Minibinder design against a phage tail assembly chaperone from Aquificae

The starting design was a 67-residue minibinder whose two helices lay against a largely helical surface of the target, a phage tail assembly chaperone protein (E, or 41 or 14) from Aquificae, or possibly one domain of it. All structures and outcomes here are unverified predictions from a structural model, not measurements.

Target sequence: MEYQLIEPFEYEGQKVEKCTIKKTQVKVIDRIKAKTEAKSVFGTEEGDGFLLCLINRLCDFGVKIPSLELAEKLSAEDLDNIAMKVMGIDEDFLQYLAKNSDNSQK

Starting binder sequence: SEELEDLIAAIRLAKRYTRKVDRAVKEIKEKIKDLGPEEQEKIMEQVQRQKEKDIKKIFDFFGVDPQ

Folding the sequences together gives this model.
Amino acid sequence: MEYQLIEPFEYEGQKVEKCTIKKTQVKVIDRIKAKTEAKSVFGTEEGDGFLLCLINRLCDFGVKIPSLELAEKLSAEDLDNIAMKVMGIDEDFLQYLAKNSDNSQK
Amino acid sequence: SEELEDLIAAIRLAKRYTRKVDRAVKEIKEKIKDLGPEEQEKIMEQVQRQKEKDIKKIFDFFGVDPQ
């Protein structure tokens, strides 16, 4: 599953414009590892630090980015949008319904 | 507390999702305005049901209650 960044950024001379969500199901071990990293890097196992570390583990930005650097460069809106994709939230259904609700009453 | 940070994140995500839904609802209402009232109501019920399902996913993900 691909996600285009609203705010692209650069890391080590490479432009990051998208990420690929590699996992469609979050396992308990993914959550544990993300919480462990968030505690180490951000001082908390909860909230945005956890979310950022989880996303960095589940997504491929085309380049390896340390979680601290990703937190400094990734926009808050992109963080939230990626998180919703990871959670399996299908906002595209609402857009599809809006586009096709006019079924021409066939 | 630690659950407070998860709750704050869940509420923020739910609010962002809701803003996206509100924009989609505006478009849906325009597209369905020529349908009969019963059909319009059924479509809006589907939208509401999907919205509630997705908001529940957000809070379940963080393990917090939306109270």
């Amino acid at each position: 599953m691909e996600y285009q960044l609203i705010e692209p950024f650069e890391y080590e001379g490479q432009k990051v414009e998208k990420c690929t969500i590699k996992k469609t199901q979050v396992k308990v071990i993914d959550r544990i590892k993300a919480k462990t990293e968030a505690k180490s890097v951000f001082g908390t196992e909860e909230g945005d630090g956890f979310l950022l570390c989880l996303i960095n583990r589940l997504c491929d930005f085309g380049v390896k980015i340390p979680s601290l650097e990703l937190a400094e460069k990734l926009s808050a809106e992109d963080l939230d949008n990626i998180a919703m994709k990871v959670m399996g939230i299908d906002e595209d259904f609402l857009q599809y319904l809006a586009k096709n609700s006019d079924n021409s009453q066939k | 507390s630690e659950e407070l940070e998860d709750l704050i994140a869940a509420i923020r995500l739910a609010k962002r999702y809701t803003r996206k839904v509100d924009r989609a609802v505006k478009e849906i209402k325009e597209k369905i305005k020529d349908l009969g009232p019963e059909e319009q109501e059924k479509i809006m019920e589907q939208v509401q049901r999907q919205k509630e399902k997705d908001i529940k996913k957000i809070f379940d993900f963080f393990g917090v209650d939306p109270q």

The binder's acidic N-terminal end sat beside the target loop carrying Thr44, Glu46 and Gly47. Further along the first helix, Arg12, Arg16 and Lys20 formed salt bridges with target carboxylates, while Leu13 and Tyr17 reached a nonpolar patch around target Met84, Met87 and Ile89. The second helix met the same patch through Ile58, Phe61 and Phe62, the two phenylalanines extending to target Phe50, Leu51 and Leu54. Every replacement below was in the binder, and each variant was built on and compared with the current lead, initially the starting design.

Variant 1. Glu5Lys and Glu27Asp replaced a glutamate that hydrogen-bonded to target Thr44, close to the like-charged Glu46, and another that grazed target Gln95. The pair was predicted to be tolerated, without displacing the current lead. Lys5 rested against Glu46, Asp27 met target Leu94, and binder Glu2 took over the bond to Thr44. Any relief of repulsion brought no net benefit.

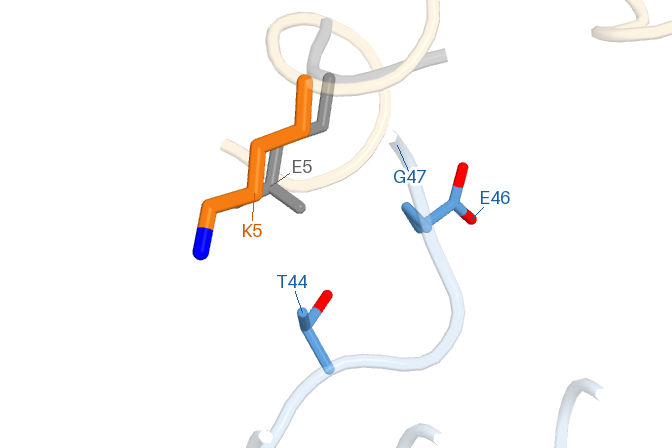
Glu5Lys beside target Thr44, Glu46 and Gly47, with the old side chain in gray, the new one in orange and target residues in blue. The close-ups each come from a single predicted structure, whose polar contacts are dashed; only those that persist from model to model count as bonds in the text.

Variant 2. Val47Met, Asp54Asn and Ile58Tyr altered the second helix, where Val47 had touched target Leu94, Asp54 target Ile89, and Ile58 both Met87 and Ile89. The variant scored far below the current lead. Met47 met target Leu97, Asn54 stayed on Ile89 and Tyr58 reached additionally to Met84. The pose shifted, and binder Lys20 lost its hydrogen bond to target Asn81. The tyrosine may have been too bulky for the nonpolar patch, though it was not tested alone.

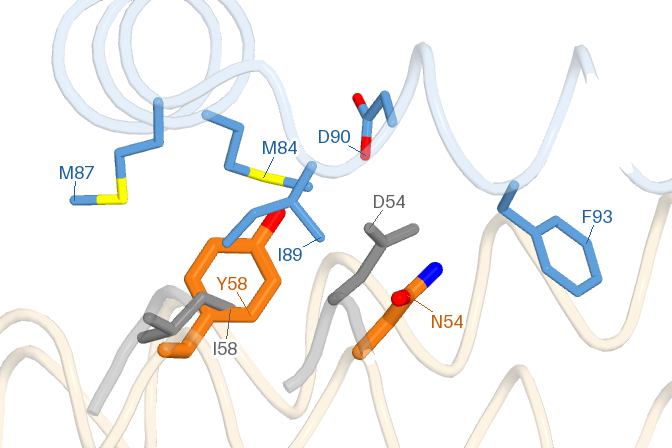
Ile58Tyr and Asp54Asn with target Met84, Met87, Ile89, Asp90 and Phe93.

Variant 3. Lys20Glu came with Asp34Glu and Leu35Phe. Lys20 had hydrogen-bonded to target Asn81, lain against Met84 and paired with Glu91; Asp34 had no stable partner, and Leu35 touched target Gln105. Together they were predicted to impair binding severely. Glu20 lost the lysine's contacts and sat near target Asp90, Glu34 remained free, and Phe35 met target Ser104. Reversing a charge beside an acidic stretch was the likeliest cause.

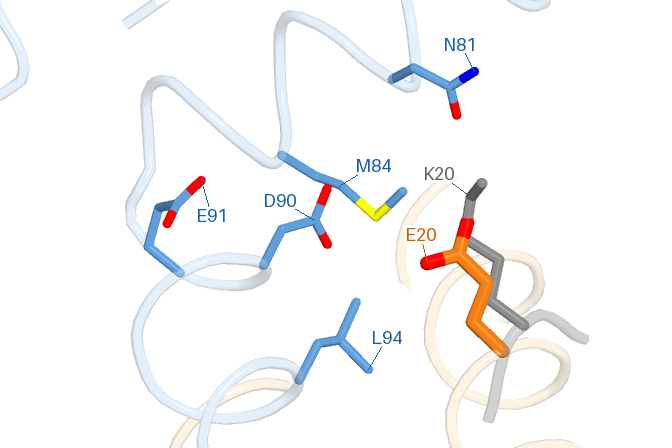
Lys20Glu with target Asn81, Met84, Asp90, Glu91 and Leu94.

Variant 4. Asp6Tyr and Lys20His replaced the same lysine and an aspartate that lay against target Glu46 and hydrogen-bonded to the backbone of Gly47. The combination was predicted to be highly damaging. The model could not place the binder reliably, so no new contacts could be assigned. Losing polar attachments at two separate sites may explain this, since histidine is shorter than lysine and mostly uncharged.

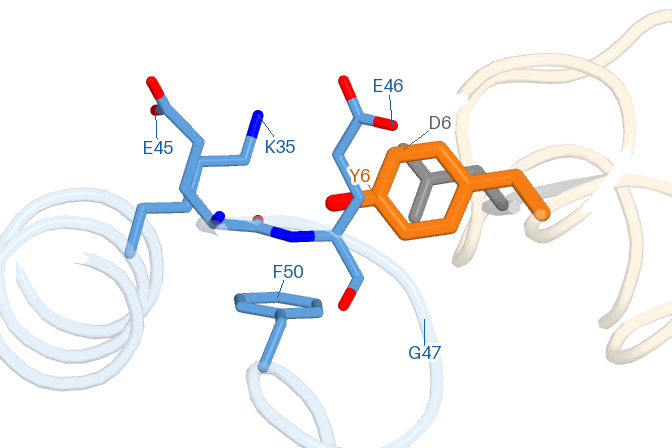
Asp6Tyr with target Lys35, Glu45, Glu46, Gly47 and Phe50.

Variant 5. Glu2Asn and Leu13Ile changed a glutamate pressed against target Glu46 and a leucine touching target Asp80 and Met87. These replacements were predicted to be advantageous, and the variant became the current lead. Asn2 only brushed Glu46, while Ile13 kept Asp80 and exchanged Met87 for Met84. Less repulsion at the loop, a better fit of the branched side chain, or both could have outweighed a few lost peripheral contacts.

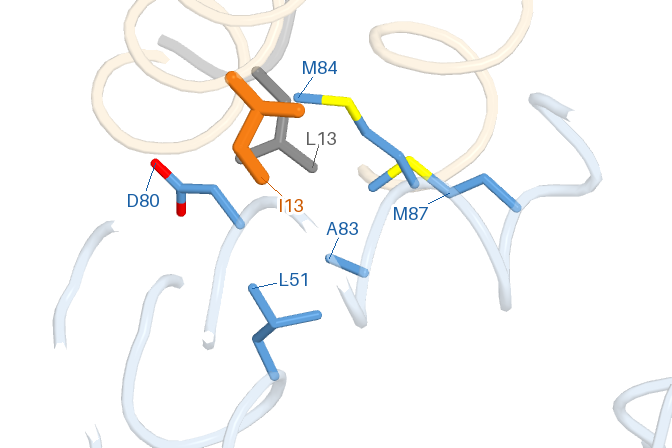
Leu13Ile with target Leu51, Asp80, Ala83, Met84 and Met87.

Variant 6. Arg16Lys was paired with Glu39Leu. Arg16 had lain across target Glu77, Asp80 and Met84, forming a salt bridge with Asp80, whereas Glu39 only skimmed target Ser104. The result scored below the current lead. Lys16 kept the salt bridge but lost Glu77 and Met84, and Leu39 remained marginal. Positive charge alone was apparently insufficient here, perhaps because arginine's broad, flat head covers more surface.

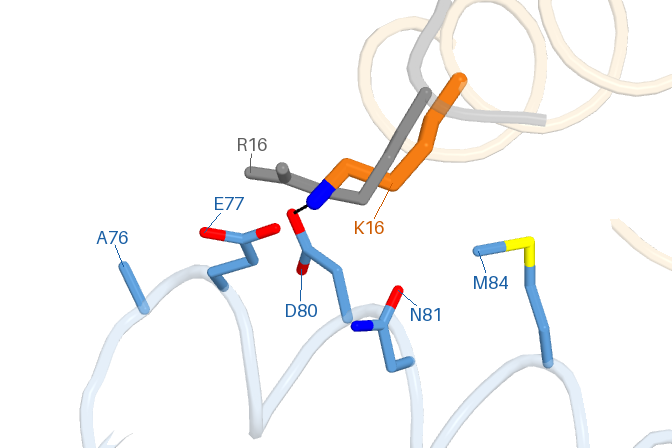
Arg16Lys with target Ala76, Glu77, Asp80, Asn81 and Met84.

Variant 7. Asp6Arg, Gln46Asn and Gln50Tyr replaced the aspartate bonded to the target's Gly47 backbone, a glutamine grazing target Leu97 and a glutamine resting on target Phe93. The set was predicted to impair binding. Yet Arg6 formed a salt bridge with target Glu46, Asn46 hydrogen-bonded to target Tyr96, and Tyr50 spread over Asp92, Phe93 and Tyr96. These gains may not have repaid the loss of the backbone hydrogen bond and of binder Ala9's contact with Gly47.

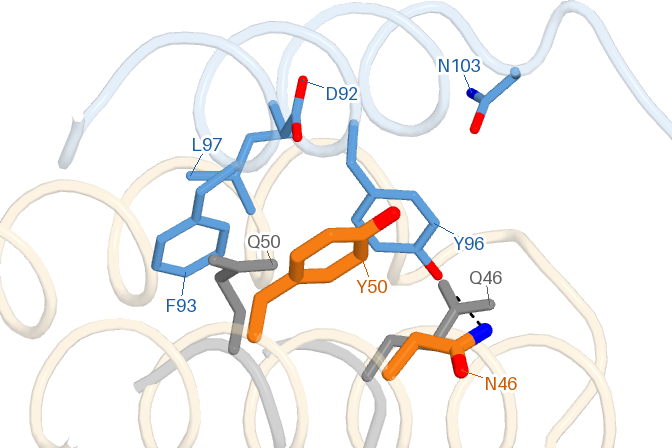
Gln50Tyr and Gln46Asn with target Asp92, Phe93, Tyr96, Leu97 and Asn103.

Variant 8. Ile13Val, Tyr17Trp and Val21Phe ran along one face of the first helix, where Ile13 had touched target Asp80 and Met84, Tyr17 Met84 and Ile89, and Val21 Leu94. The model placed the variant far below the current lead. Val13 and Trp17 kept their predecessors' partners, with Trp17 adding target Asp90, but Phe21 found no lasting contact. Poorer shape matching was plausible, although the contacts did not explain so large a drop.

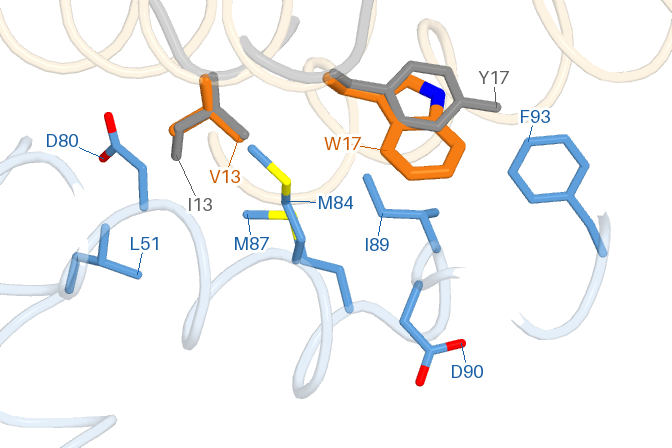
Ile13Val and Tyr17Trp with target Leu51, Asp80, Met84, Met87, Ile89, Asp90 and Phe93.

Variant 9. Asp6Phe was combined with Ile28Leu and Glu39Asp. Asp6 had bonded to the target loop, Ile28 touched target Leu97 and Ala98, and Glu39 lay at the fringe near Ser104. The predicted effect was damaging. Phe6 covered target Glu46, Gly47 and Phe50, while binder Phe61 lost Phe50. Leu28 made only glancing contacts and Asp39 no steady ones. The ring could not reproduce the aspartate's hydrogen bond, which may have contributed.

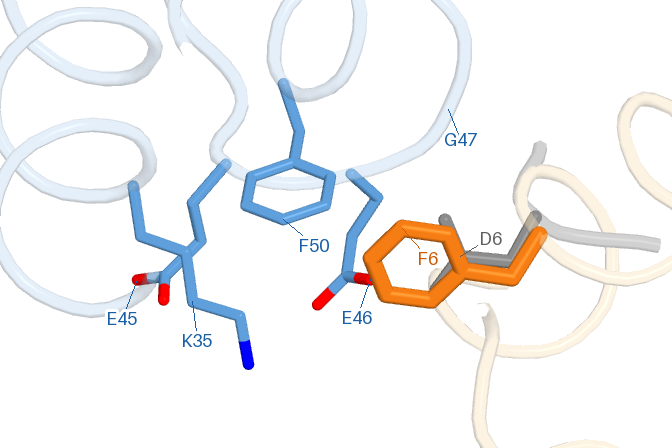
Asp6Phe with target Lys35, Glu45, Glu46, Gly47 and Phe50.

Variant 10. Glu3Gly, Glu5Leu and Glu27Lys replaced three glutamates. Glu3 had brushed target Glu46, Glu5 had lain against Thr44 and Glu46 with a hydrogen bond to the former, and Glu27 had skimmed target Ala98. The variant was predicted to improve binding and took over as the current lead. The backbone of Gly3 hydrogen-bonded to Glu46, Leu5 nestled against Thr44 and Glu46, and Lys27 had no regular partner. Glycine's flexibility and a lower negative charge may have helped the binder settle against the acidic loop.

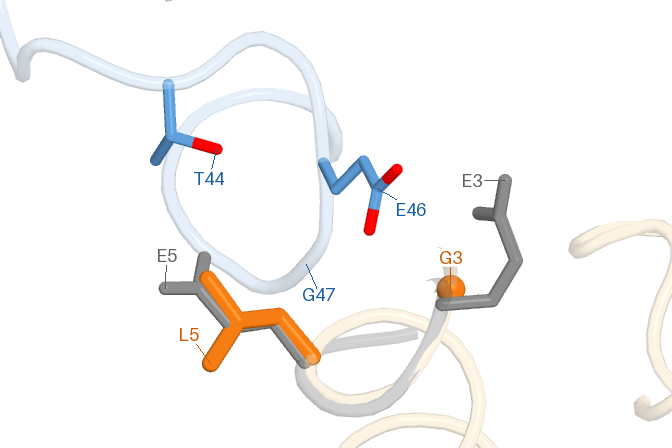
Glu5Leu and Glu3Gly with target Thr44, Glu46 and Gly47.

Variant 11. Asn2Met and Phe62Asn changed a residue at the edge of target Glu46 and a ring seated on target Leu51 and Met87. This variant scored below the current lead. Met2 made no stable contact and Asn62 scarcely reached the ring's former partners. Binder Gly3 also lost its hydrogen bond, and Phe61 lost target Phe50. A small polar amide was probably a poor cover for this nonpolar surface.

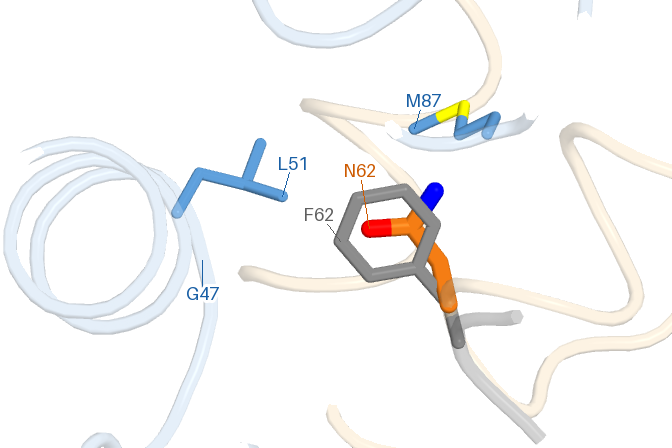
Phe62Asn with target Gly47, Leu51 and Met87.

Variant 12. Asp6Thr, Arg12Leu and Tyr17Phe affected the bond to target Gly47, salt bridges to target Asp48 and Asp80, and a ring lying on target Met84 and Ile89. They were predicted to be strongly damaging. Thr6 merely touched target Glu46, and Leu12 had no steady partner. Phe17 now lay among target Leu51, Asp80, Ala83, Met84 and Met87, while binder Ile13 moved to Leu51. The helix seemed to have slid, possibly because the polar contacts that positioned it were gone.

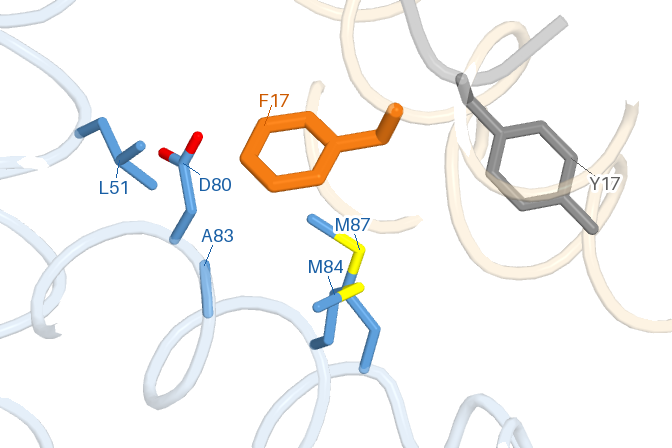
Tyr17Phe with target Leu51, Asp80, Ala83, Met84 and Met87, the old binder superimposed on the new pose.

Variant 13. Gln46Lys and Phe62Met replaced a glutamine with no consistent target contact and the ring on target Leu51 and Met87. Predicted binding was essentially unchanged, so the current lead stood. Met62 kept both partners and Lys46 grazed target Phe93, while binder Phe61 traded Phe50 and Leu51 for Val86. A long nonpolar side chain apparently sufficed at position 62 without being aromatic.

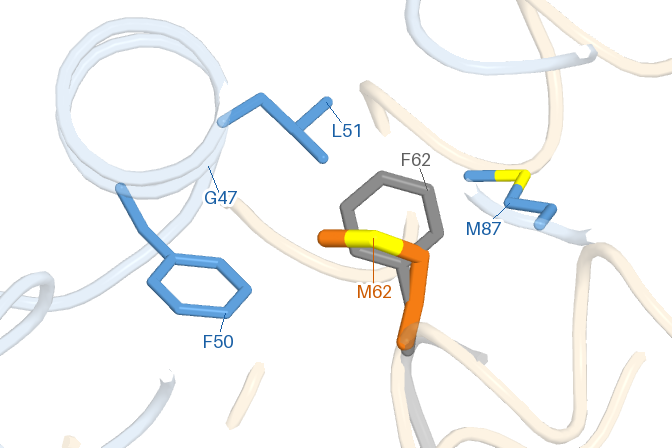
Phe62Met with target Gly47, Phe50, Leu51 and Met87.

Variant 14. Ile58Val and Phe62Ala shortened two side chains that shared target Met87, with Ile58 also touching Ile89 and Phe62 also touching Leu51. The pair was predicted to impair binding. Val58 retained only Met87, Ala62 fell out of steady contact, and binder Phe61 lost target Phe50 and Leu51. The smaller residues probably left the nonpolar patch underfilled.

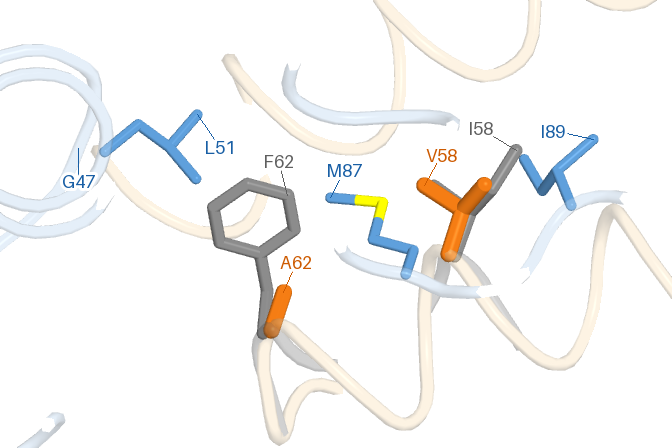
Ile58Val and Phe62Ala with target Gly47, Leu51, Met87 and Ile89.

Variant 15. Asn2Thr and Asp54Tyr changed residues that brushed target Glu46 and rested on target Ile89, respectively. The variant scored about level with the current lead and was not carried forward. Both new residues kept those contacts, and binder Lys57 gained a hydrogen bond to the target's Met87 backbone. Position 54 seemed to have room for a ring but to gain little from one.

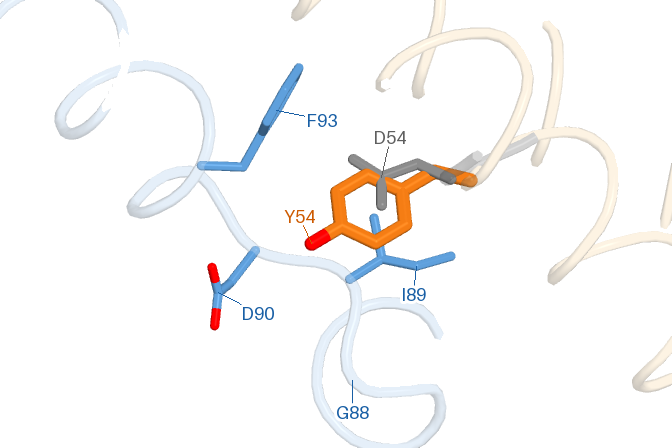
Asp54Tyr with target Gly88, Ile89, Asp90 and Phe93.

Variant 16. Ile13Val, Val47Thr and Phe62Pro replaced the isoleucine on target Asp80 and Met84, a valine just reaching target Leu97, and the ring on Leu51 and Met87. A severe impairment of binding was predicted. No dependable arrangement of the complex emerged. Proline removes a large nonpolar side chain and tends to disrupt helices, making it a likely contributor, but Val13 had also appeared in the much poorer variant 8.

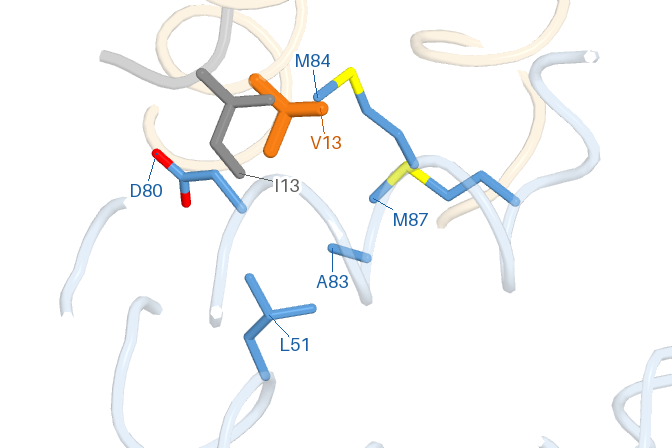
Ile13Val with target Leu51, Asp80, Ala83, Met84 and Met87.

Variant 17. Leu5Glu, Lys31Ser and Asp54Asn altered residues that lay against target Thr44 and Glu46, skimmed target Ser101 and touched target Ile89, respectively. All three together were predicted to be tolerated, leaving the current lead in place. Glu5 regained its hydrogen bond to Thr44 along with its closeness to the like-charged Glu46. Ser31 bonded to the Ser101 backbone, and Asn54 stayed on Ile89. This suggested that leucine was not the main source of the gain in variant 10, unless Ser31 or Asn54 compensated for its removal.

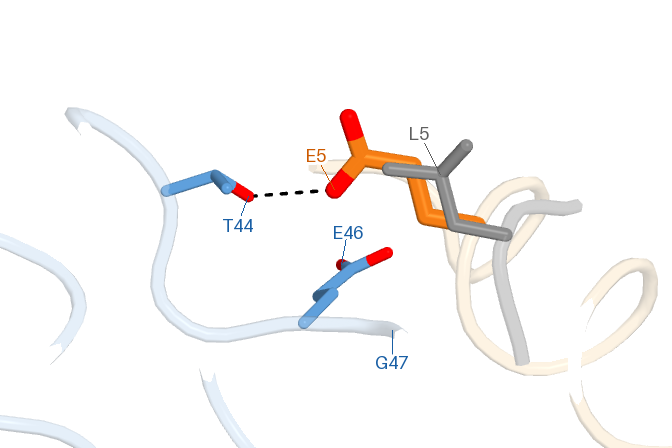
Leu5Glu with target Thr44, Glu46 and Gly47.

Variant 18. Ile8Leu, Gln46Met and Asp54Asn replaced two residues without stable target contacts and the aspartate on target Ile89. The prediction was neutral, and the current lead was retained. Leu8 stayed clear of the target, Met46 reached Phe93 and Asn54 kept Ile89. Extra contact at this edge seemed to add little, and the repeated tolerance of Asn54 pointed to the other replacements as the cause of the drop in variant 2.

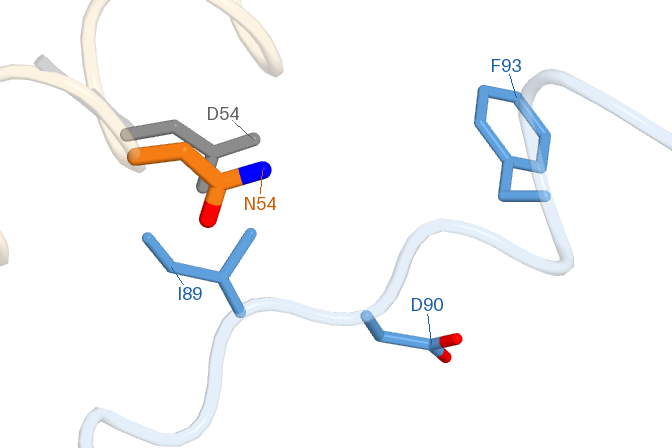
Asp54Asn with target Ile89, Asp90 and Phe93.

The best design overall was variant 10, which carried Glu2Asn, Glu3Gly, Glu5Leu, Leu13Ile and Glu27Lys. It scored far above the starting design, and its interface was predicted with confidence.

Final binder sequence: SNGLLDLIAAIRIAKRYTRKVDRAVKKIKEKIKDLGPEEQEKIMEQVQRQKEKDIKKIFDFFGVDPQ

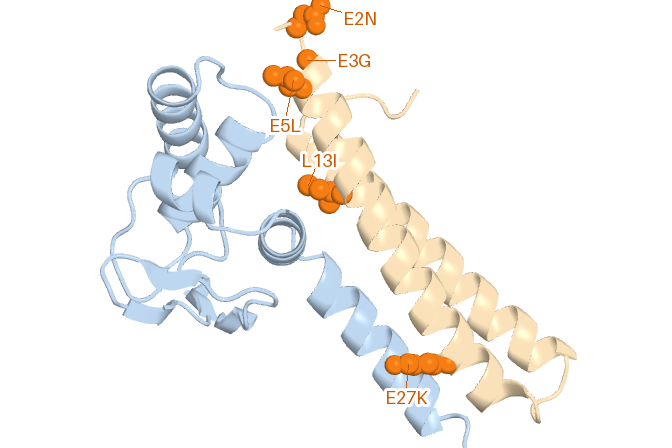
The final complex, with the target in pale blue, the binder in pale orange and side chains that differ from the start as orange spheres.

The predictions favored a well-filled nonpolar center flanked by polar anchors, although replacements were always tested in groups, so individual roles remained inferences. The target patch of Phe50, Leu51, Leu54, Met84, Met87 and Ile89 was best covered by binder Ile13, Tyr17, Ile58, Phe61 and Phe62. Position 62 needed a large nonpolar side chain, either phenylalanine or methionine. Phe61, which also hydrogen-bonded through its backbone to target Arg31, was never varied.

Beside this patch, the predictions favored Arg12 facing target Asp48 and Asp80, Arg16 spanning Glu77, Asp80 and Met84, and Lys20 against Met84. At the target's Glu46 loop, they favored a less acidic N-terminus with Asn2 and Gly3, but with Asp6 kept for its hydrogen bond to the Gly47 backbone: every variant that replaced it scored lower. Binder positions 5, 27, 46 and 54 appeared more permissive. The changes to avoid, on this evidence, were small or polar residues at 62, a smaller residue at 13, resizing 58, bulkier residues at 17 and 21, and giving up the basic side chains or Asp6 in exchange for more surface contact.